Recognition of a Streptomyces DUF6082 protein by a minibinder

The site on this DUF6082 family protein from Streptomyces posed a problem of mixed chemistry. Its helices and an adjoining loop presented aromatic and aliphatic groups among amides and charges of both signs. A partner had to cover nonpolar surface while compensating any polar groups that it stripped of water.

Target sequence: MNISTSILLAGVTAAAVGAARIVQETRHQRQRNETVLAGHQIEWLSQVSANADLAEMWAPVGVEARAYQEYMTANRMFCQLSLRNRLGFVTERQLPFHASALMNVEACRRYWARFAAVREEEAIGDEVAEKFNAAMHIAFHAHDQTQSASASAAR

Starting minibinder, 64 residues: MSEEEKKELEKLEKKYENQPFLDYKDLSKIARNGIMSDEEIKELFEEYLKELGELGKKIKKMAK

The predicted pose of the binder on its target:
């Protein structure tokens, strides 16, 4: 190997490492920003879920404060799973198991029945959110079929 | 109340009752694309909540 070839390979390697580091730092900043924002959202949902006076204040017309608290509790659980999925702590392969666990909770099924269309609209153009919602739909539908089959068999 | 005002009220009511975030996609997009401090992100969220609270008050006034 001649000296010119060694110098060129070293230069390309150094440039590649520098570019990779910049990409990694940008990704980390984005993850931090999203985590901080999600933390504030989750905290607010927790406050409304646990405080009937806040729930009464924030509940839309025609929604009882306790029903609103149940919706916000479920909302928090979906937000927590969505964040773990976006950050890579729950992989695409692991997501169906976690989605099924959420759909075993009746309040989560009621929330999804009510708000899935809103979440799907918000997800347009966000591939991670679109895949998350697809997994939730699969789990929701699978649970509904199981309940329908059990009801039919029960006589 | 005019027909146009009734349609706007209905639209605002639907937007409000369809919480979890009236515009979470836009807040998340700003956080993903901006260089923001933790305090700036907190302020962004607090302004969102303030705007949502004002929307709720506006809906109650229009419904009278």
């Amino acid at each position: 190997m001649n000296i010119s070839t060694s110098i060129l390979l070293a230069g390309v390697t150094a440039a590649a490492v520098g570019a990779a580091r910049i990409v990694q730092e940008t990704r980390h900043q984005r993850q931090r920003n999203e985590t901080v924002l999600a933390g504030h959202q989750i905290e607010w949902l927790s406050q409304v879920s646990a405080n009937a006076d806040l729930a009464e204040m924030w509940a839309p017309v025609g929604v009882e404060a306790r029903a609103y608290q149940e919706y916000m509790t479920a909302n928090r659980m979906f937000c927590q799973l969505s964040l773990r999925n976006r950050l890579g702590f729950v992989t695409e392969r692991q997501l169906p198991f976690h989605a099924s666990a959420l759909m075993n909770v009746e309040a989560c099924r009621r929330y999804w029945a009510r708000f899935a269309a809103v979440r799907e609209e918000e997800a347009i153009g966000d591939e991670v959110a679109e895949k998350f919602n697809a997994a939730m739909h699969i789990a929701f539908h699978a649970h509904d079929q199981t309940q329908s089959a059990s009801a039919s068999a029960a006589r | 109340m005019s027909e146009e005002e009734k349609k706007e009220l209905e639209k605002l009511e639907k937007k409000y009752e369809n919480q979890p975030f009236l515009d979470y996609k836009d807040l998340s997009k700003i956080a993903r694309n901006g260089i923001m401090s933790d305090e700036e992100i907190k302020e962004l969220f607090e302004e969102y909540l303030k705007e949502l609270g004002e929307l709720g008050k506006k809906i109650k006034k229009m419904a009278k």

All structures and effects came from computing and comparing model complexes, and none was measured. Each mutant was made from, and judged against, the best binder so far, called the template.

(1) Gly56Lys, in the binder's third helix, was disfavored by the calculation. Glycine had made no steady contact, whereas lysine lay against target Trp58 and hydrogen-bonded to its backbone. Binder Tyr16 lost its own bond to that backbone, and binder Asn18 exchanged target Arg114 for Tyr111. The new interactions may have displaced better ones, and the starting design remained the template.

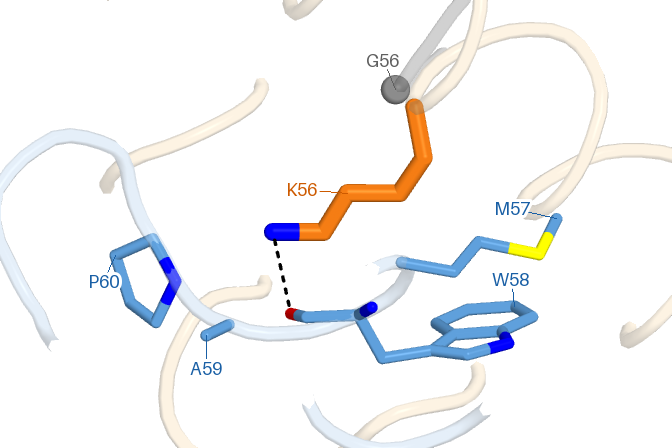
Gly56Lys, with the old residue in gray, the new side chain in orange and target Met57, Trp58, Ala59 and Pro60 in blue. Only one of the repeated predictions is pictured each time, with dashes for its possible hydrogen bonds; only those that persist from model to model count as bonds in the text.

(2) With Leu22Gly/Met36Tyr, both in binder loops, predicted affinity rose. The old residues had only grazed the target. Gly22 now formed a backbone hydrogen bond to target Glu122, while Tyr36 rested on target Asn33 and bonded through its backbone to Gln29 and Asn33. These gains apparently outweighed the backbone bonds to target Asn33 that binder Ala31 and Gly34 gave up. Neither substitution could be credited alone, and both were carried forward.

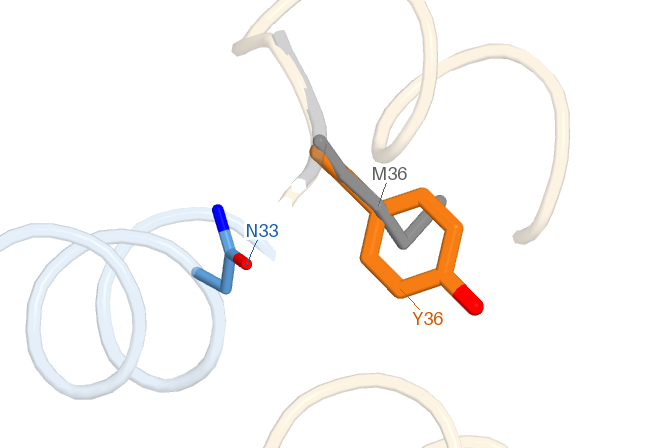
Met36Tyr beside target Asn33.

(3) Tyr48Lys left predicted affinity essentially unchanged. Neither side chain held a steady contact from this third-helix position, which probably explained the tolerance. A new bond from binder Lys60 to the backbone of target Glu56 brought no evident benefit, and the substitution was not kept.

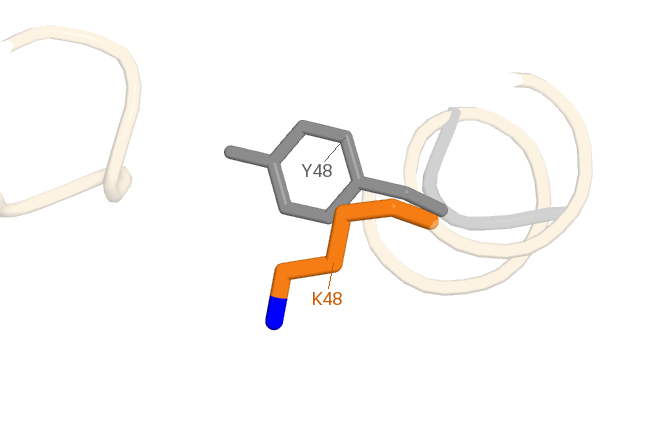
Tyr48Lys, with no target residue near enough to be drawn.

(4) The calculation was indifferent to Asp23Thr/Gly53Met. Thr23 made a backbone hydrogen bond to target Glu122, which aspartate had only brushed, and Met53 reached target Met57 and Trp58, where glycine had offered almost nothing. The added contacts did not explain the flat result, and the template stood.

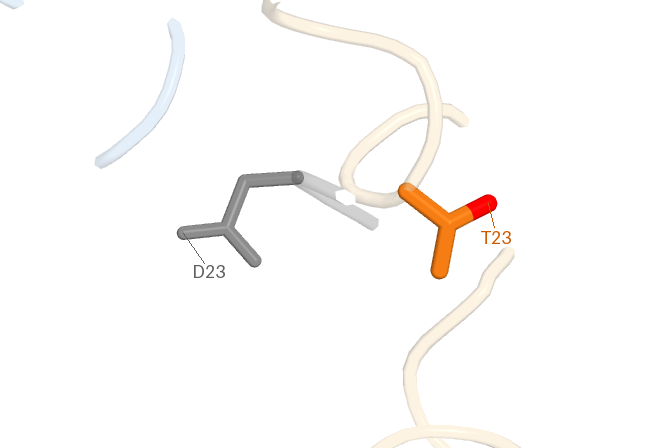
Asp23Thr, with no target residue within drawing range.

(5) Pro20Val/Tyr24Phe/Gly56Lys was favored by the calculation. Pro20 had touched target Leu45, whereas valine lay against Pro60 and Tyr68 and made a backbone bond to the latter. Phe24 met target Gln41 and Trp44, where tyrosine had found no steady partner. Lys56 bonded to the backbone of target Glu56, Met57 and Ala59, a suitable setting for an ammonium group. The unchanged binder Phe21 also gained target Pro60, Tyr71 and Tyr111, suggesting that the whole segment had reseated. All three substitutions entered the template. Their shares were unresolved, although the contrast with mutant 1 implied that Lys56 either depended on its surroundings or was carried by the other two.

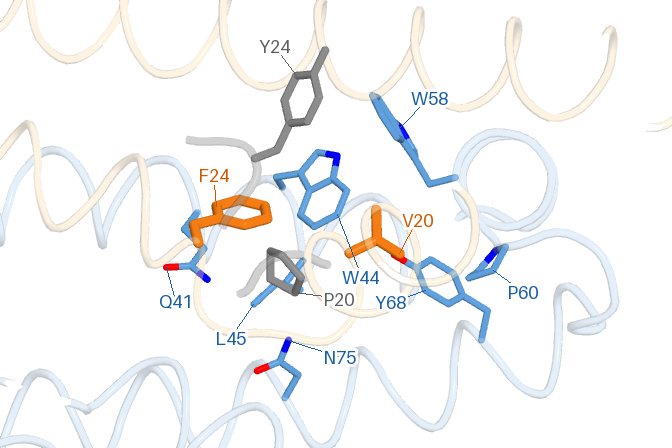
Pro20Val and Tyr24Phe among target Gln41, Trp44, Leu45, Pro60 and Tyr68.

(6) Phe21Met/Tyr36Leu/Leu49Met made no appreciable difference to predicted affinity. Met21 reproduced the contacts of phenylalanine with target Pro60, Tyr68, Tyr71, Met72 and Phe115, and Met49 those of leucine with target Trp44 and Trp58. Leu36 kept the backbone bond to target Gln29 but lost Asn33. Flexible, nonpolar methionine seemed an adequate stand-in at both hydrophobic sites, but the mutant was not adopted.

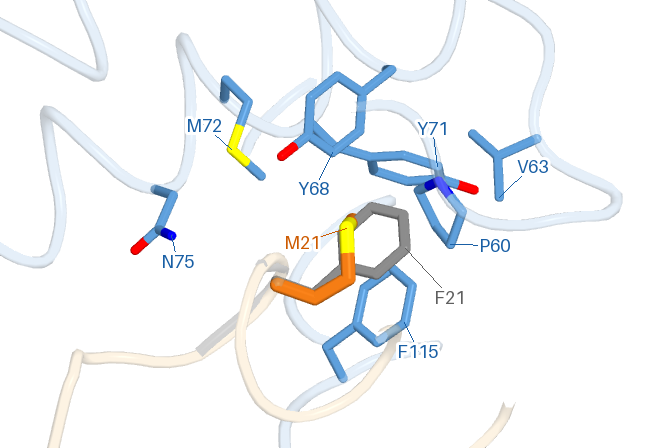
Phe21Met among target Pro60, Tyr68, Tyr71, Met72 and Phe115.

(7) Leu27Ile/Phe45His/Gly53Ile was neither favored nor disfavored. Ile27 retained leucine's contact with target Leu37. His45 kept target Leu37 and His40 but no longer reached Gln41 or Trp44, while Ile53 added contact with target Met57 and Trp58. Either the smaller ring sufficed or gains and losses cancelled, and the template was unchanged.

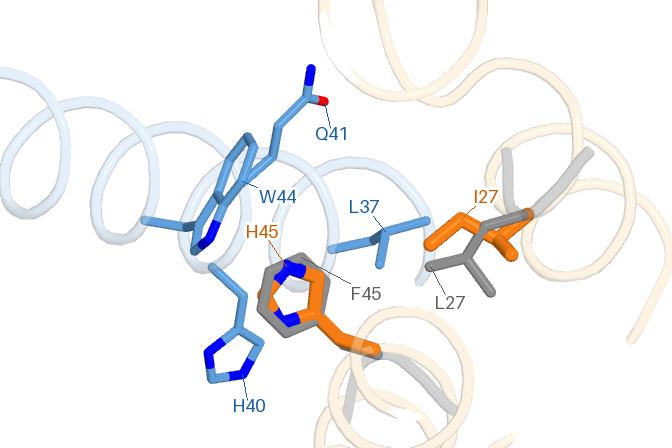
Phe45His and Leu27Ile with target Leu37, His40, Gln41 and Trp44.

(8) Tyr16Asp/Val20Met/Gly53Ile lowered predicted affinity. Tyr16 had covered target Trp58 and Pro60 and bonded to the Trp58 backbone, but the short, charged aspartate scarcely reached that region. Binder Lys56 also traded its bonds to target Glu56 and Met57 for one to Trp58. Since Met20 added target Trp44 and Trp58, and Ile53 had been tolerated in mutant 7, loss of the tyrosine was the likeliest cause, though not an isolated one. The mutant was dropped.

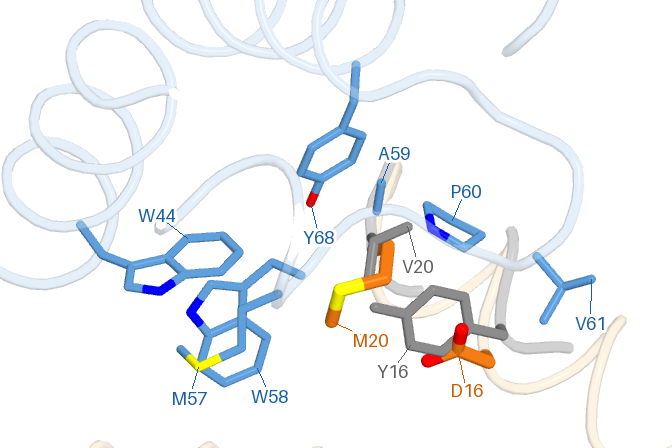
Val20Met and Tyr16Asp with target Trp44, Trp58, Pro60, Val61 and Tyr68.

(9) On the single substitution Gly22Ser, predicted affinity fell. Serine hydrogen-bonded to target Glu122, but glycine's backbone bond to target Asn75 disappeared, as did the bond from binder Asp23 to target Gln41. The loop may have needed a conformation or close approach most accessible to glycine, which was retained.

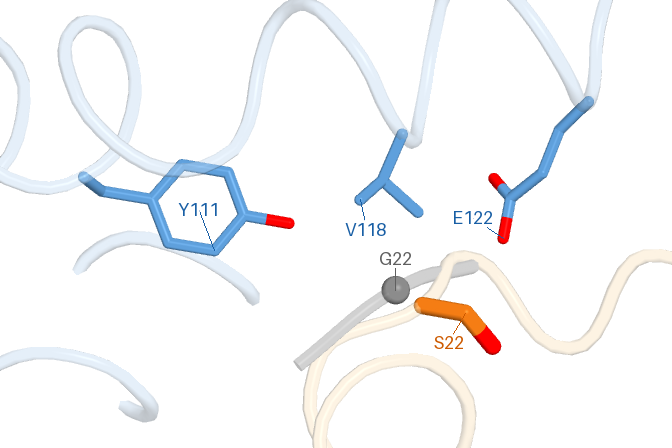
Gly22Ser near target Tyr111, Val118 and Glu122.

(10) Asp23Thr, this time alone, was favored by the calculation. Aspartate had bonded to target Gln41 but held a negative charge near target Glu122. Threonine lay against that glutamate and hydrogen-bonded to it, kept contact with target Arg119, and engaged Gln41 through its backbone. Replacing a repelled carboxylate with a hydroxyl plausibly explained the gain, and Thr23 joined the template. In mutant 4, before the neighboring segment changed, aspartate had hardly met the glutamate, so there may have been less repulsion to relieve.

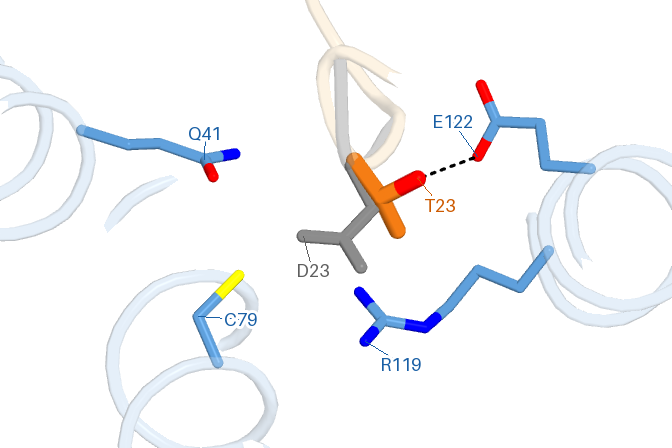
Asp23Thr with target Gln41, Cys79, Arg119 and Glu122.

(11) Asn18Phe/Ile41His was disfavored in the model. Phe18 extended asparagine's contact with target Val118 to Glu121 and Glu122, while His41 gained a hydrogen bond to target Asn33 but lost isoleucine's contact with Leu37. A nonpolar ring beside carboxylates, or a polar ring on an aliphatic patch, could each have been costly. Neither was kept.

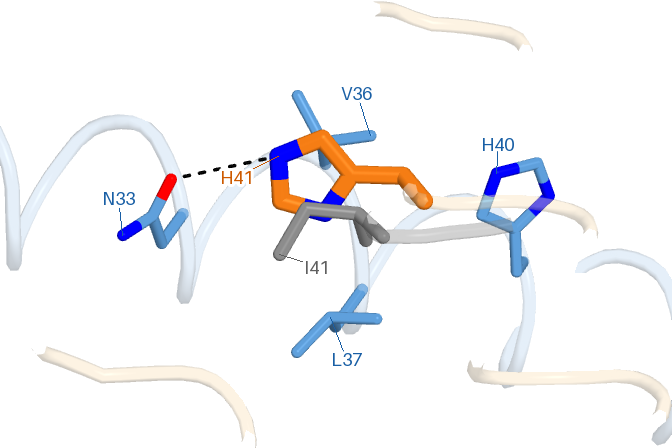
Ile41His against target Asn33, Val36, Leu37 and His40.

(12) With Gly53Met, predicted affinity held level. Methionine again reached target Met57 and Trp58, but binder Tyr16 lost its packing against that tryptophan. As in mutants 4 and 7, extra bulk here seemed to offer no net advantage, so glycine stayed.

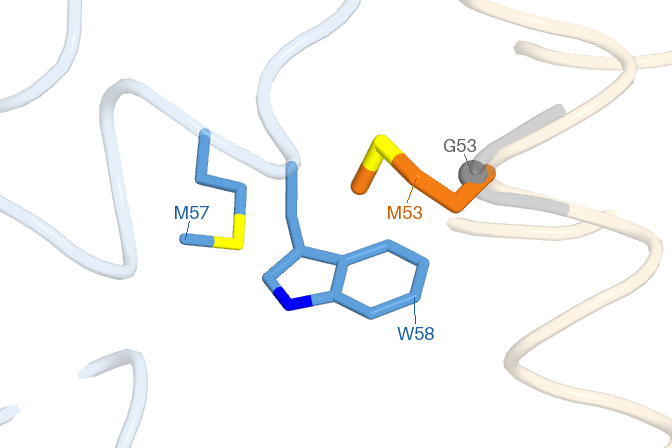
Gly53Met beside target Met57 and Trp58.

(13) Lys15Ile, in the first helix, was neutral in the calculation. Neither residue steadily engaged the target, and new contacts elsewhere, with target Ile3 and Leu8, had no apparent value. The template was retained.

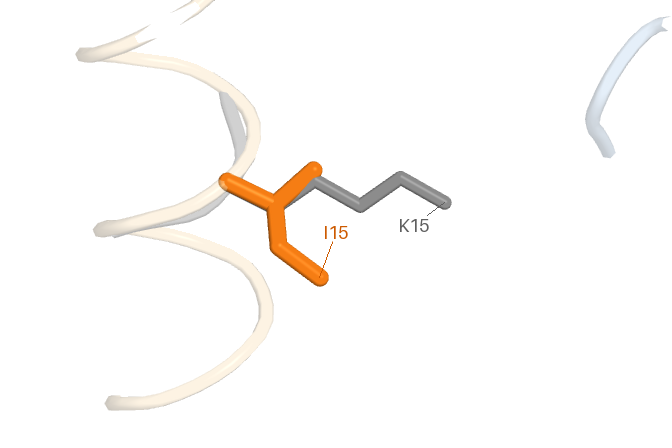
Lys15Ile, with no target residue close enough to appear.

(14) Ala63Leu had no discernible effect on predicted affinity. Leucine reached target Val61, which alanine had not, but a contact so near the binder's end may have been too peripheral to matter. It was not carried forward.

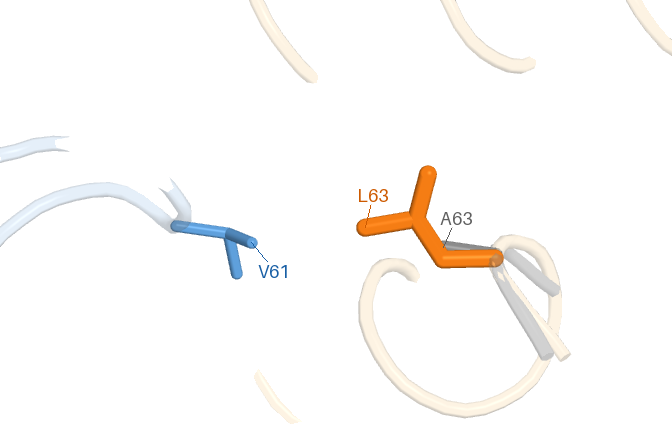
Ala63Leu next to target Val61.

(15) For Lys25Arg/Leu49Tyr, predicted affinity fell. Both positions kept their partners: target Glu122 for residue 25, and target Trp44 and Trp58 for residue 49. Binder Phe24, however, lost contact with Trp44. The larger tyrosine may have crowded this shared surface, although an effect of arginine could not be excluded. Both substitutions were discarded.

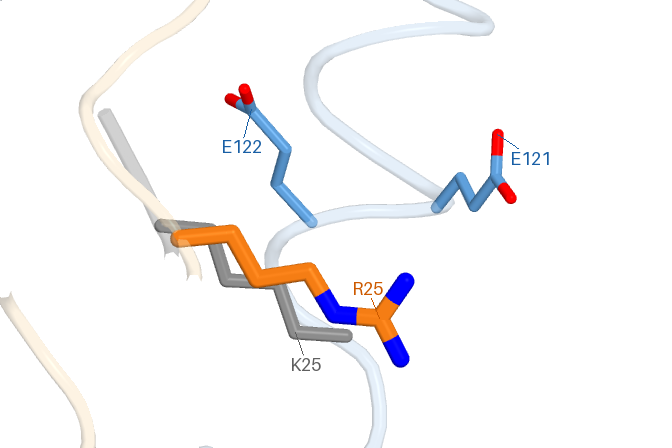
Lys25Arg near target Glu121 and Glu122.

(16) Ile41Met/Phe45Lys was disfavored by the calculation. Met41 preserved isoleucine's contacts, but where Phe45 had spanned target Leu37, His40, Gln41 and Trp44, lysine touched only His40. Exchanging a broad ring for a narrow, charged chain was the more probable cause, and the template stood.

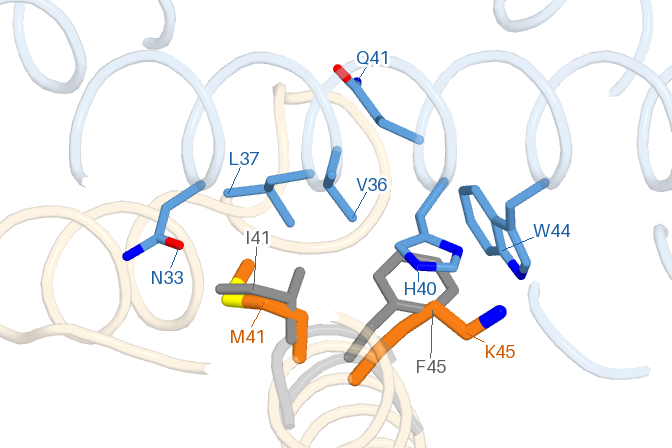
Ile41Met and Phe45Lys along target Asn33, Val36, Leu37, His40, Gln41 and Trp44.

(17) With Tyr16Ile/Lys56Phe, predicted affinity fell steeply. Ile16 made no steady contact, and Phe56 lay against target Trp58, Ala59 and Pro60 but had no side-chain donor. The hydrogen bonds from both positions to the target backbone between Glu56 and Ala59 were lost, along with the salt bridge from binder Glu17 to target Arg114. Nonpolar contact apparently could not replace this polar network, and the mutant was rejected.

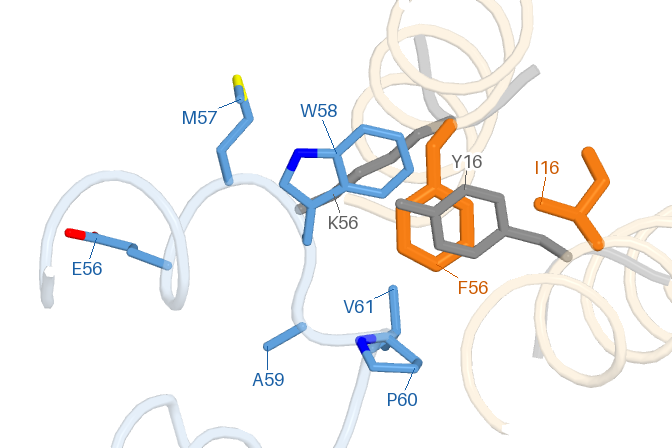
Lys56Phe and Tyr16Ile around the target segment from Glu56 to Val61.

The best design was mutant 10, which carried Pro20Val/Leu22Gly/Asp23Thr/Tyr24Phe/Met36Tyr/Gly56Lys. The calculation strongly favored it over the starting design, and its interface was predicted with confidence.

Final sequence: MSEEEKKELEKLEKKYENQVFGTFKDLSKIARNGIYSDEEIKELFEEYLKELGELKKKIKKMAK

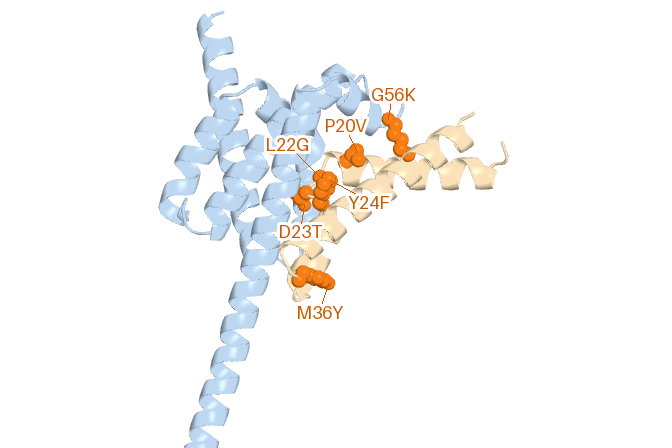
The final complex, with the target in pale blue, the binder in pale orange and the side chains that differ from the start as orange spheres.

Overall, the predictions favored a closely fitted segment at binder positions 20 to 24. It comprised valine against target Pro60 and Tyr68, phenylalanine or methionine among target Tyr68, Tyr71, Met72 and Phe115, then glycine, threonine beside target Glu122, and phenylalanine on target Gln41 and Trp44. Along the third helix they favored aliphatic Ile41, a ring at 45 and leucine or methionine at 49, covering the target from Val36 and Leu37 to Trp44 and Trp58. They also favored the donors Tyr16 and, with that segment in place, Lys56, directed at the target backbone from Glu56 to Ala59. Binder residue 36 supplied a backbone bond to target Gln29.

The predictions disfavored a negative charge at binder position 23 and serine at 22, as well as combinations that removed Tyr16 or introduced His41, Lys45 or Tyr49. Added nonpolar bulk at 15, 53 or 63 brought no predicted gain.